# Reading a nanobody interface on an ArnR1-like winged helix domain

A phenylalanine, flanked on its strand by a serine and a glutamate, stood out as a greasy ring in a site crowded with charges. It belonged to the target, an ArnR1-like winged helix-turn-helix domain-containing protein from candidate division MSBL1. The binder was a 117-residue nanobody. All structures and binding outcomes here were predicted from computer models, and none was measured.

Target sequence, possibly one domain of the protein: MARSRCEIVSDILETVKNENDCKKTTIIRLANLDWDMASKYLNDLDKDGFLESFEDESKGNEVFELSKKGKLLLKSLKKIRKICTIL

Starting nanobody: EVQLVESGGGLVQPGGSLRLSCVGSGRGVNNYSKGWYRQAPGQEPEFLARIYLSDRTVYADSVKGRFTISRDLAKSTVYLQMDYLKPEDTAVYYCNAYKKTLKLEAWGQGTQVTVSS

Residues are numbered sequentially along each chain, without an antibody numbering scheme. The nanobody began with CDR1 near the target's Lys47 and Gly49, CDR2 against Glu52, Glu65, Ser67 and Lys68, and CDR3 reaching Asp46, Phe54 and Glu55. Each round mutated the reference, meaning the best design so far, and was compared with it.

## Round 1: Ser33→Glu and Ser54→Ile

Ser33→Glu in CDR1 and Ser54→Ile in CDR2 together reduced predicted binding sharply. Ser33 had only grazed the target's Glu52, while Ser54 had hydrogen-bonded to Glu65. The variant could not be placed reliably on the target. Glutamate may have brought like charges together, and isoleucine lacks a hydroxyl for the hydrogen bond, but the two effects could not be separated.

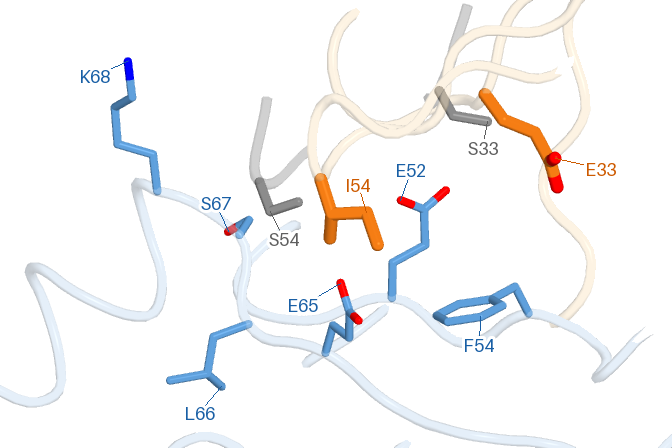
Ser33→Glu and Ser54→Ile near the target's Glu52 and Glu65, with old side chains in gray, new ones in orange and target residues in blue. Here and below, any dashes link polar atoms that lie close in one sampled model; a bond that most other predictions lack is treated as absent in the text.

## Round 2: Asn31→Gly

With Asn31→Gly in CDR1, the nanobody was expected to be a much weaker binder. Asparagine had hydrogen-bonded to the backbone of the target's Lys47 and rested against Gly49. No trustworthy complex emerged with glycine, which has no side chain to make that bond and may also have loosened the loop.

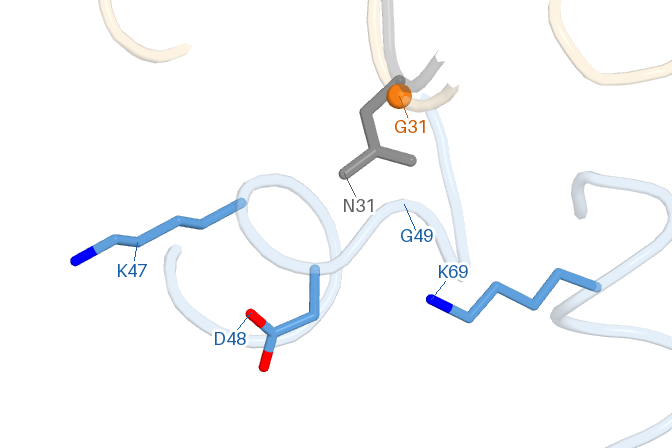
Asn31→Gly beside the target's Lys47, Asp48 and Gly49.

## Round 3: Asn31→Lys

Asn31→Lys was predicted to diminish binding. The lysine lay against the target's Asp48, but gave up asparagine's bond to the Lys47 backbone and came close to Lys69. A positive side chain can look attractive beside an aspartate, yet here the neighboring positive charge probably worked against it.

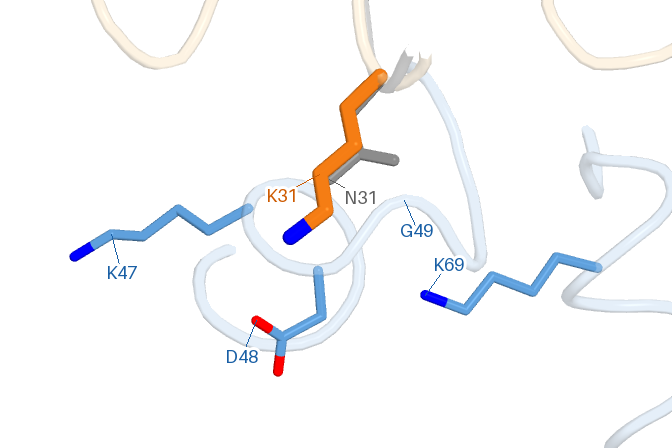
Asn31→Lys among the target's Lys47, Asp48 and Lys69.

## Round 4: Asn31→Leu

Predicted binding was reduced by Asn31→Leu. Leucine resembles asparagine in size but has no side-chain hydrogen-bonding group, and it merely skimmed the target's Lys47, Asp48 and Gly49. Elsewhere, the binder's Lys100 gained a salt bridge to Glu62, while its Asp55 no longer nestled against Lys68. The three substitutions at position 31 suggested that the short amide itself mattered.

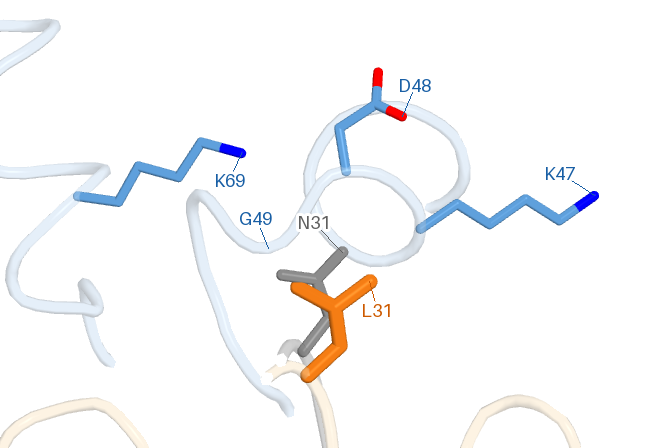
Asn31→Leu next to the target's Lys47, Asp48 and Gly49.

## Round 5: Arg56→Leu

The CDR2 mutation Arg56→Leu was predicted to diminish binding greatly. Arginine had formed a salt bridge with Glu65 on a target strand. The leucine variant had no convincing bound arrangement, plausibly because a short, neutral side chain could neither reach nor balance that carboxylate.

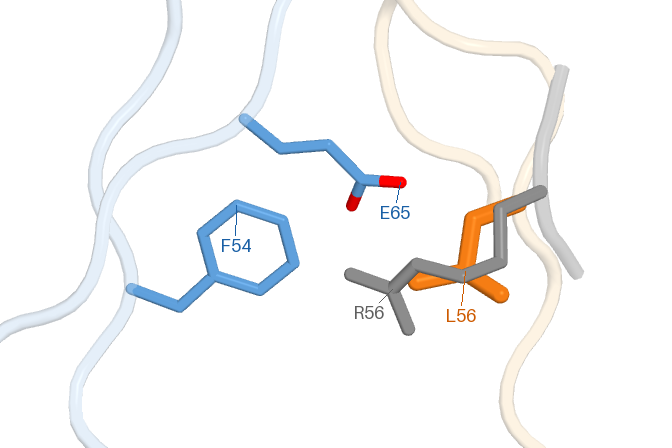
Arg56→Leu with the target's Phe54 and Glu65.

## Round 6: Tyr52→Ala and Leu53→Val

Combining Tyr52→Ala and Leu53→Val in CDR2 gave what was expected to be a far weaker binder. Both original side chains had leaned on the target's Glu52. Leu53 had also touched Ser67, and its backbone had hydrogen-bonded to Glu52 and the Lys68 backbone. The variant's position on the target was uncertain. Shrinking two neighbors probably removed supporting surface, though neither could be blamed individually.

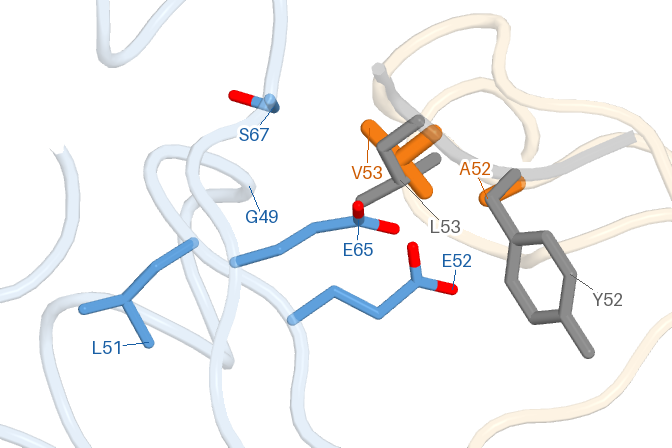
Tyr52→Ala and Leu53→Val, laid onto the earlier design's pose, near the target's Gly49, Glu52 and Ser67.

## Round 7: Asp55→Val

Asp55→Val in CDR2 lowered predicted binding. Aspartate had sat against the target's Lys68 and formed a salt bridge with it, whereas valine made no lasting contact. The binder's Asn31 gained a hydrogen bond to the Asp48 backbone and Leu53 reached Gly49, but these apparently did not repay the lost charge pair. The starting design remained the reference.

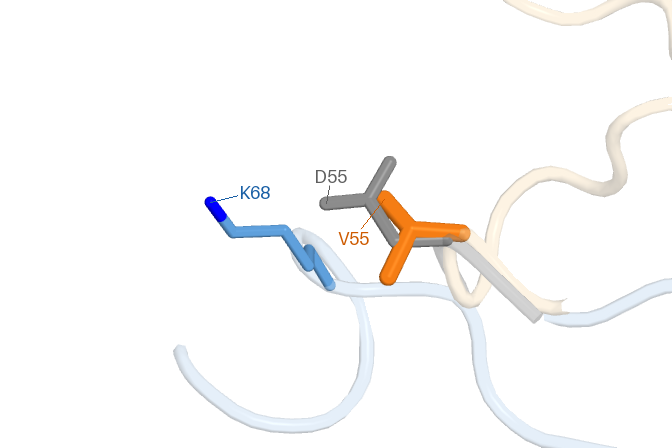
Asp55→Val opposite the target's Lys68.

## Round 8: Tyr98→Leu

Tyr98→Leu in CDR3 improved predicted binding. Neither side chain made steady contact with the target, so the effect seemed indirect. The binder's Tyr52 now touched Phe54, Leu53 touched Gly49, and the Thr101 backbone hydrogen-bonded to Ser53, although Ser54 lost its close fit against Glu65. The smaller residue may have let the loops settle differently. This variant became the reference.

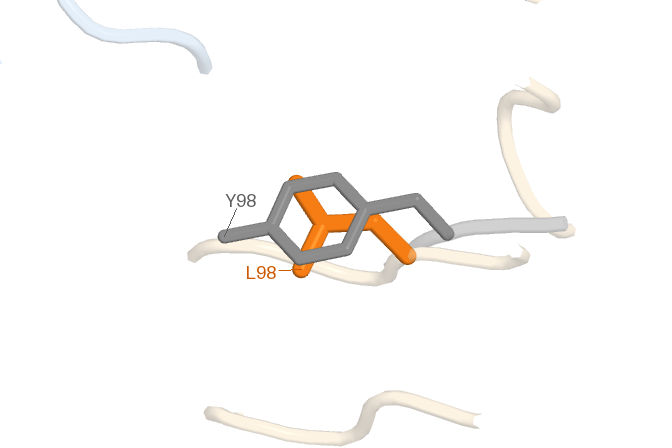
Tyr98→Leu, with no target residue close enough to be drawn.

## Round 9: Asp55→Tyr and Lys99→Glu

Asp55→Tyr in CDR2 with Lys99→Glu in CDR3 was predicted to weaken binding severely. Asp55 had paired with the target's Lys68, and Lys99 had bound Asp46 through both a salt bridge and a hydrogen bond to its backbone. No dependable complex was obtained. Both charge pairs had been removed, and glutamate would be expected to repel Asp46, but each mutation's share was unknown.

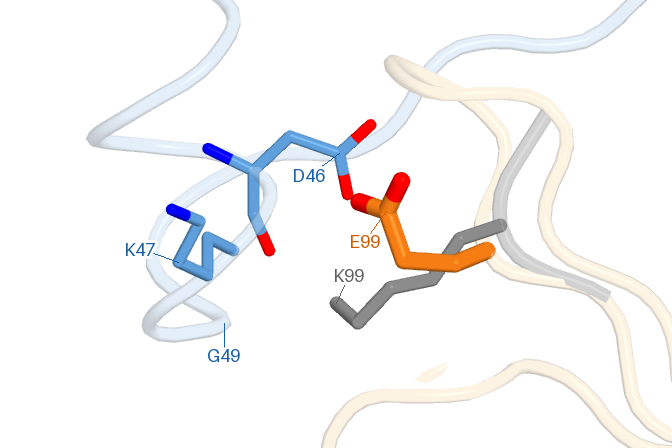
Lys99→Glu, laid onto the earlier design's pose, near the target's Asp46, Lys47 and Gly49.

## Round 10: Lys100→Leu

The nanobody carrying Lys100→Leu in CDR3 was expected to be a stronger binder. Lysine had touched the target's Ser53 and formed a salt bridge with Glu55. Leucine gave up the bridge, kept Ser53 and added contact with Phe54. The binder's Thr101 gained a hydrogen bond to Glu62, while Leu102 lost contact with Asp46.

Exposed salt bridges compete with water, so nonpolar contact with the phenylalanine may have been worth more than this one. Leu100 joined Leu98 in the reference.

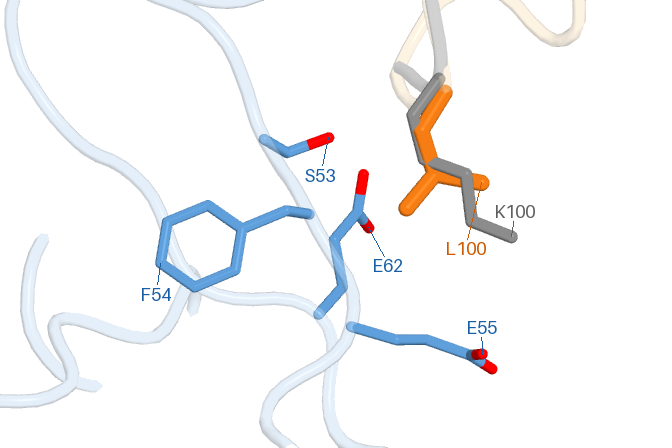
Lys100→Leu along the target's Ser53, Phe54 and Glu55.

## Round 11: Tyr52→Asn

Predicted binding fell steeply with Tyr52→Asn. The tyrosine had spanned the target's Glu52 and Phe54, and the asparagine variant found no reliable placement. In this reference, the large ring appeared to provide support that a small amide could not.

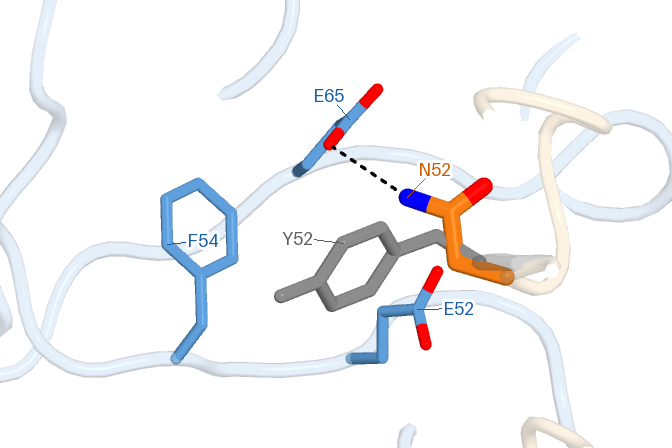
Tyr52→Asn near the target's Glu52, Phe54 and Glu65.

## Round 12: Leu102→Tyr

Leu102→Tyr in CDR3 was expected to make a much weaker binder. Leucine had lain against Asn43 and Lys47 on a target helix. Tyrosine kept those contacts and added hydrogen bonds to Asn43 and its backbone. However, the binder's Tyr52 lost Phe54, Leu53 lost Gly49, and Leu100 lost Ser53. The larger ring may have shifted the whole nanobody, making a local gain costly elsewhere.

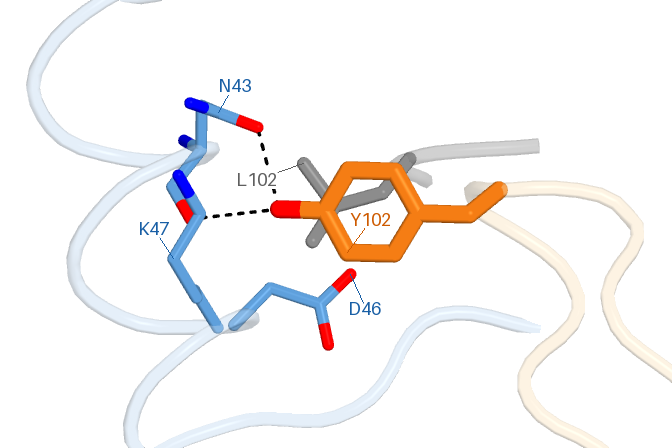
Leu102→Tyr against the target's Asn43, Asp46 and Lys47.

## Round 13: Tyr52→Arg and Leu102→His

Together, Tyr52→Arg and Leu102→His greatly reduced predicted binding. Arginine retained the target's Glu52 and Phe54 and added a salt bridge to Glu65. Histidine retained Asn43 and Lys47 and hydrogen-bonded to Asp46 and the Asn43 backbone.

Meanwhile, the binder's Lys99 lost its salt bridge to Asp46, Leu53 lost Gly49, and Arg56 lost Phe54. The new residues may have competed for acidic partners already in use, although neither mutation was tested alone.

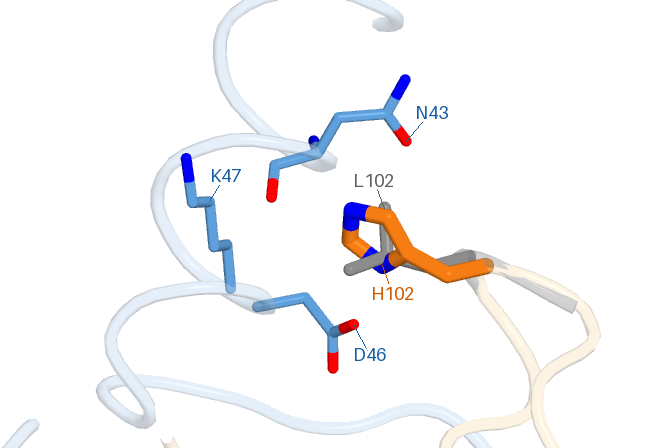
Leu102→His beside the target's Asn43, Asp46 and Lys47.

## Round 14: Leu53→Ala

Leu53→Ala was predicted to diminish binding substantially. Alanine still touched the target's Ser67 and kept its backbone hydrogen bond to Glu52. It lost leucine's fit against Gly49 and Glu52, along with the bond to the Lys68 backbone, and the binder's Asn31 released the Lys47 backbone. A methyl group was probably too small to hold this region in place.

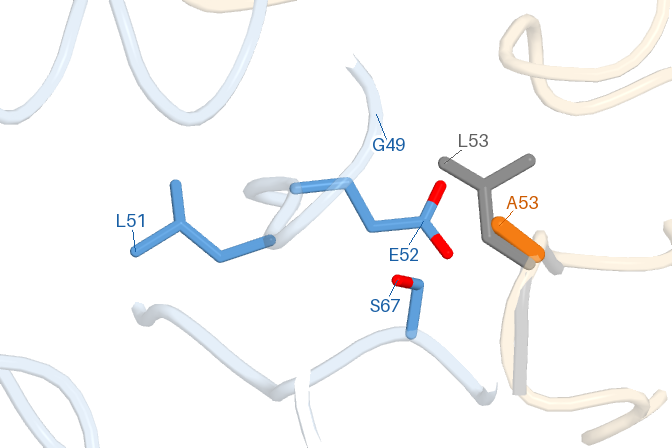
Leu53→Ala among the target's Gly49, Leu51, Glu52 and Ser67.

## Round 15: Leu53→Tyr

Leu53→Tyr also left predicted binding much reduced. Tyrosine reached the target's Gly49 and Ser67 and kept the backbone bond to Glu52, but lost the snug contact with Glu52 and the bond to the Lys68 backbone. The binder's Ser54 gained a backbone hydrogen bond to Glu52, while Asn31 slipped from Gly49 and Asp55 from its close contact with Lys68. With smaller and larger residues both faring poorly, the space seemed matched to leucine.

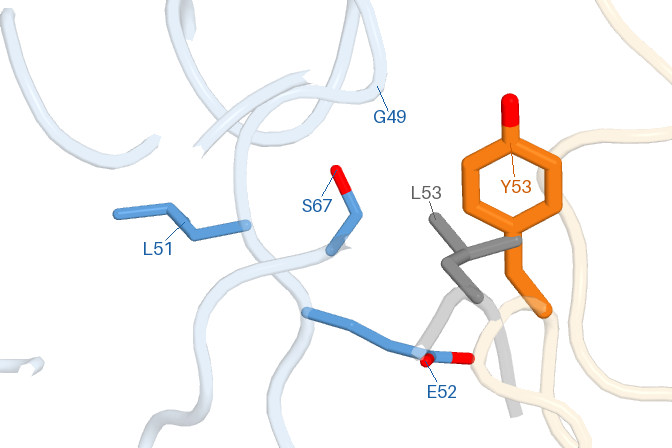
Leu53→Tyr with the target's Gly49, Glu52 and Ser67.

## Round 16: Tyr52→Ile

A far weaker binder was expected from Tyr52→Ile. Isoleucine touched the target's Glu52 but did not extend to Phe54, and the binder's Arg56 lost contact with that ring too. Hydrophobic character alone was apparently not enough to replace tyrosine's reach in this reference.

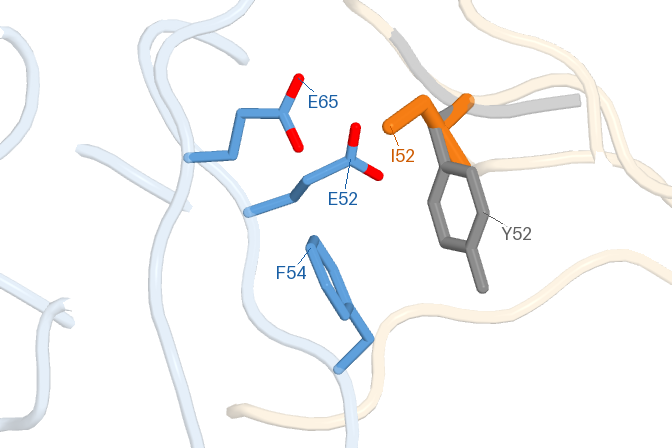
Tyr52→Ile near the target's Glu52 and Phe54.

## Round 17: Tyr52→Asn and Thr101→Tyr

Tyr52→Asn in CDR2 with Thr101→Tyr in CDR3 was predicted to boost binding. Thr101 had hydrogen-bonded to the target's Asp46, Ser53 and Glu62 and touched Asp46 and Phe64. Tyr101 lay against Leu42, Asn43, Asp46 and Phe64, hydrogen-bonded to Lys24 and Asn43, and engaged Ser53 and Glu62 through its backbone.

Asn52 touched only Glu52, and the binder's Arg56 lost Phe54. Its Asn31, however, gained contact with Asp48 and a hydrogen bond to Lys69, while Leu102 regained Asp46.

Because Tyr52→Asn alone had greatly reduced predicted binding on the same reference, the gain pointed to Tyr101. Its ring and hydroxyl probably anchored CDR3 well enough to make Tyr52 dispensable. Whether Asn52 helped or was merely tolerated remained unknown. Both mutations entered the reference.

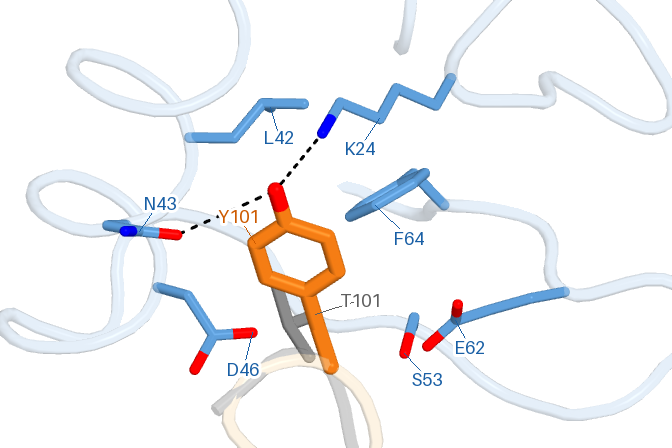
Thr101→Tyr among the target's Lys24, Leu42, Asn43, Asp46 and Phe64.

## Round 18: Ser54→Leu

Predicted binding was heavily reduced by Ser54→Leu. Serine had hydrogen-bonded to the target's Glu65 and the Leu66 backbone. Leucine touched Glu65, Ser67 and Lys68 but made neither bond, and the binder's Tyr101 lost its backbone bond to Glu62. As round 1 had hinted, this spot seemed to suit a small hydroxyl better than nonpolar bulk.

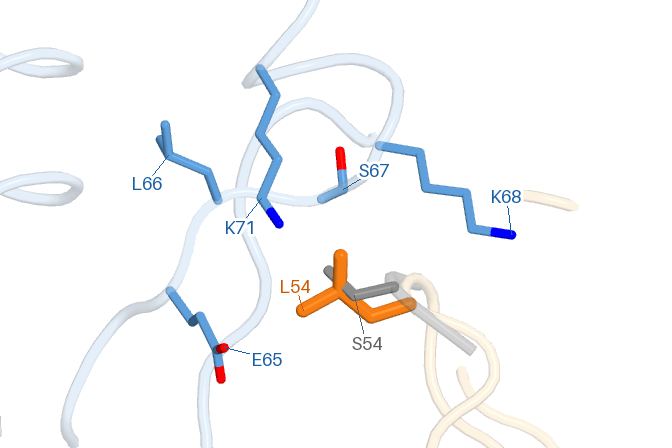
Ser54→Leu beside the target's Glu65, Leu66, Ser67 and Lys68.

## Round 19: Tyr101→Ser

Tyr101→Ser was expected to yield a much weaker binder. Tyrosine had reached from the target's Phe64 and Leu42 to Lys24 and Asn43, and the serine variant could not be positioned with confidence. Serine kept a hydroxyl but lacked the ring's surface and length. This echoed round 11, where Asn52 had also been paired with a small residue at 101.

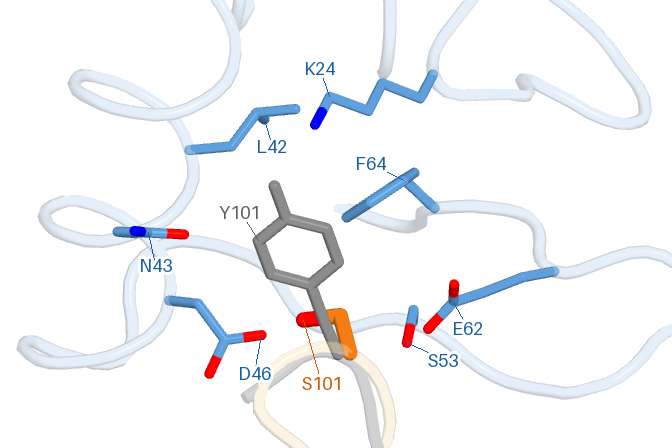
Tyr101→Ser, laid onto the earlier design's pose, near the target's Lys24, Leu42, Asn43 and Phe64.

## The best design

The best design came from round 17 and carried Tyr52→Asn, Tyr98→Leu, Lys100→Leu and Thr101→Tyr. It was expected to be a far stronger binder than the starting nanobody, and its interface was modeled with confidence.

Final sequence: EVQLVESGGGLVQPGGSLRLSCVGSGRGVNNYSKGWYRQAPGQEPEFLARINLSDRTVYADSVKGRFTISRDLAKSTVYLQMDYLKPEDTAVYYCNALKLYLKLEAWGQGTQVTVSS

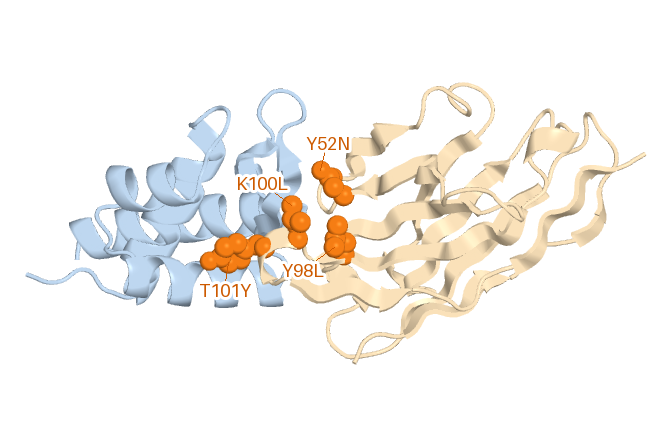
The whole final complex, with the target in pale blue, the binder in pale orange and side chains that differ from the start as orange spheres.

## What this target wants from a binder

In CDR3, the predictions favored tyrosine at 101, with its ring against the target's Leu42 and Phe64 and its hydroxyl within reach of Lys24 and Asn43. They favored leucine at 100 beside Phe54, at 102 along the helix, and at 98, away from direct contact. Lys99 paired with the target's Asp46, though it was never mutated alone.

In CDR1 and CDR2, they favored an amide at 31 for the target's backbone around Lys47, and leucine at 53 between Gly49, Glu52 and Ser67. A small hydroxyl at 54 and a positive charge at 56 suited Glu65, while a negative charge at 55 suited Lys68. Position 52 depended on context: tyrosine was preferred with Thr101, but asparagine was accepted with Tyr101.

The predictions argued against nonpolar replacements at 31, 54, 55 and 56, resizing Leu53, putting a ring at 102, and having small residues at both 52 and 101. Added hydrogen bonds or salt bridges were no guarantee of improved predicted binding when established contacts were lost elsewhere.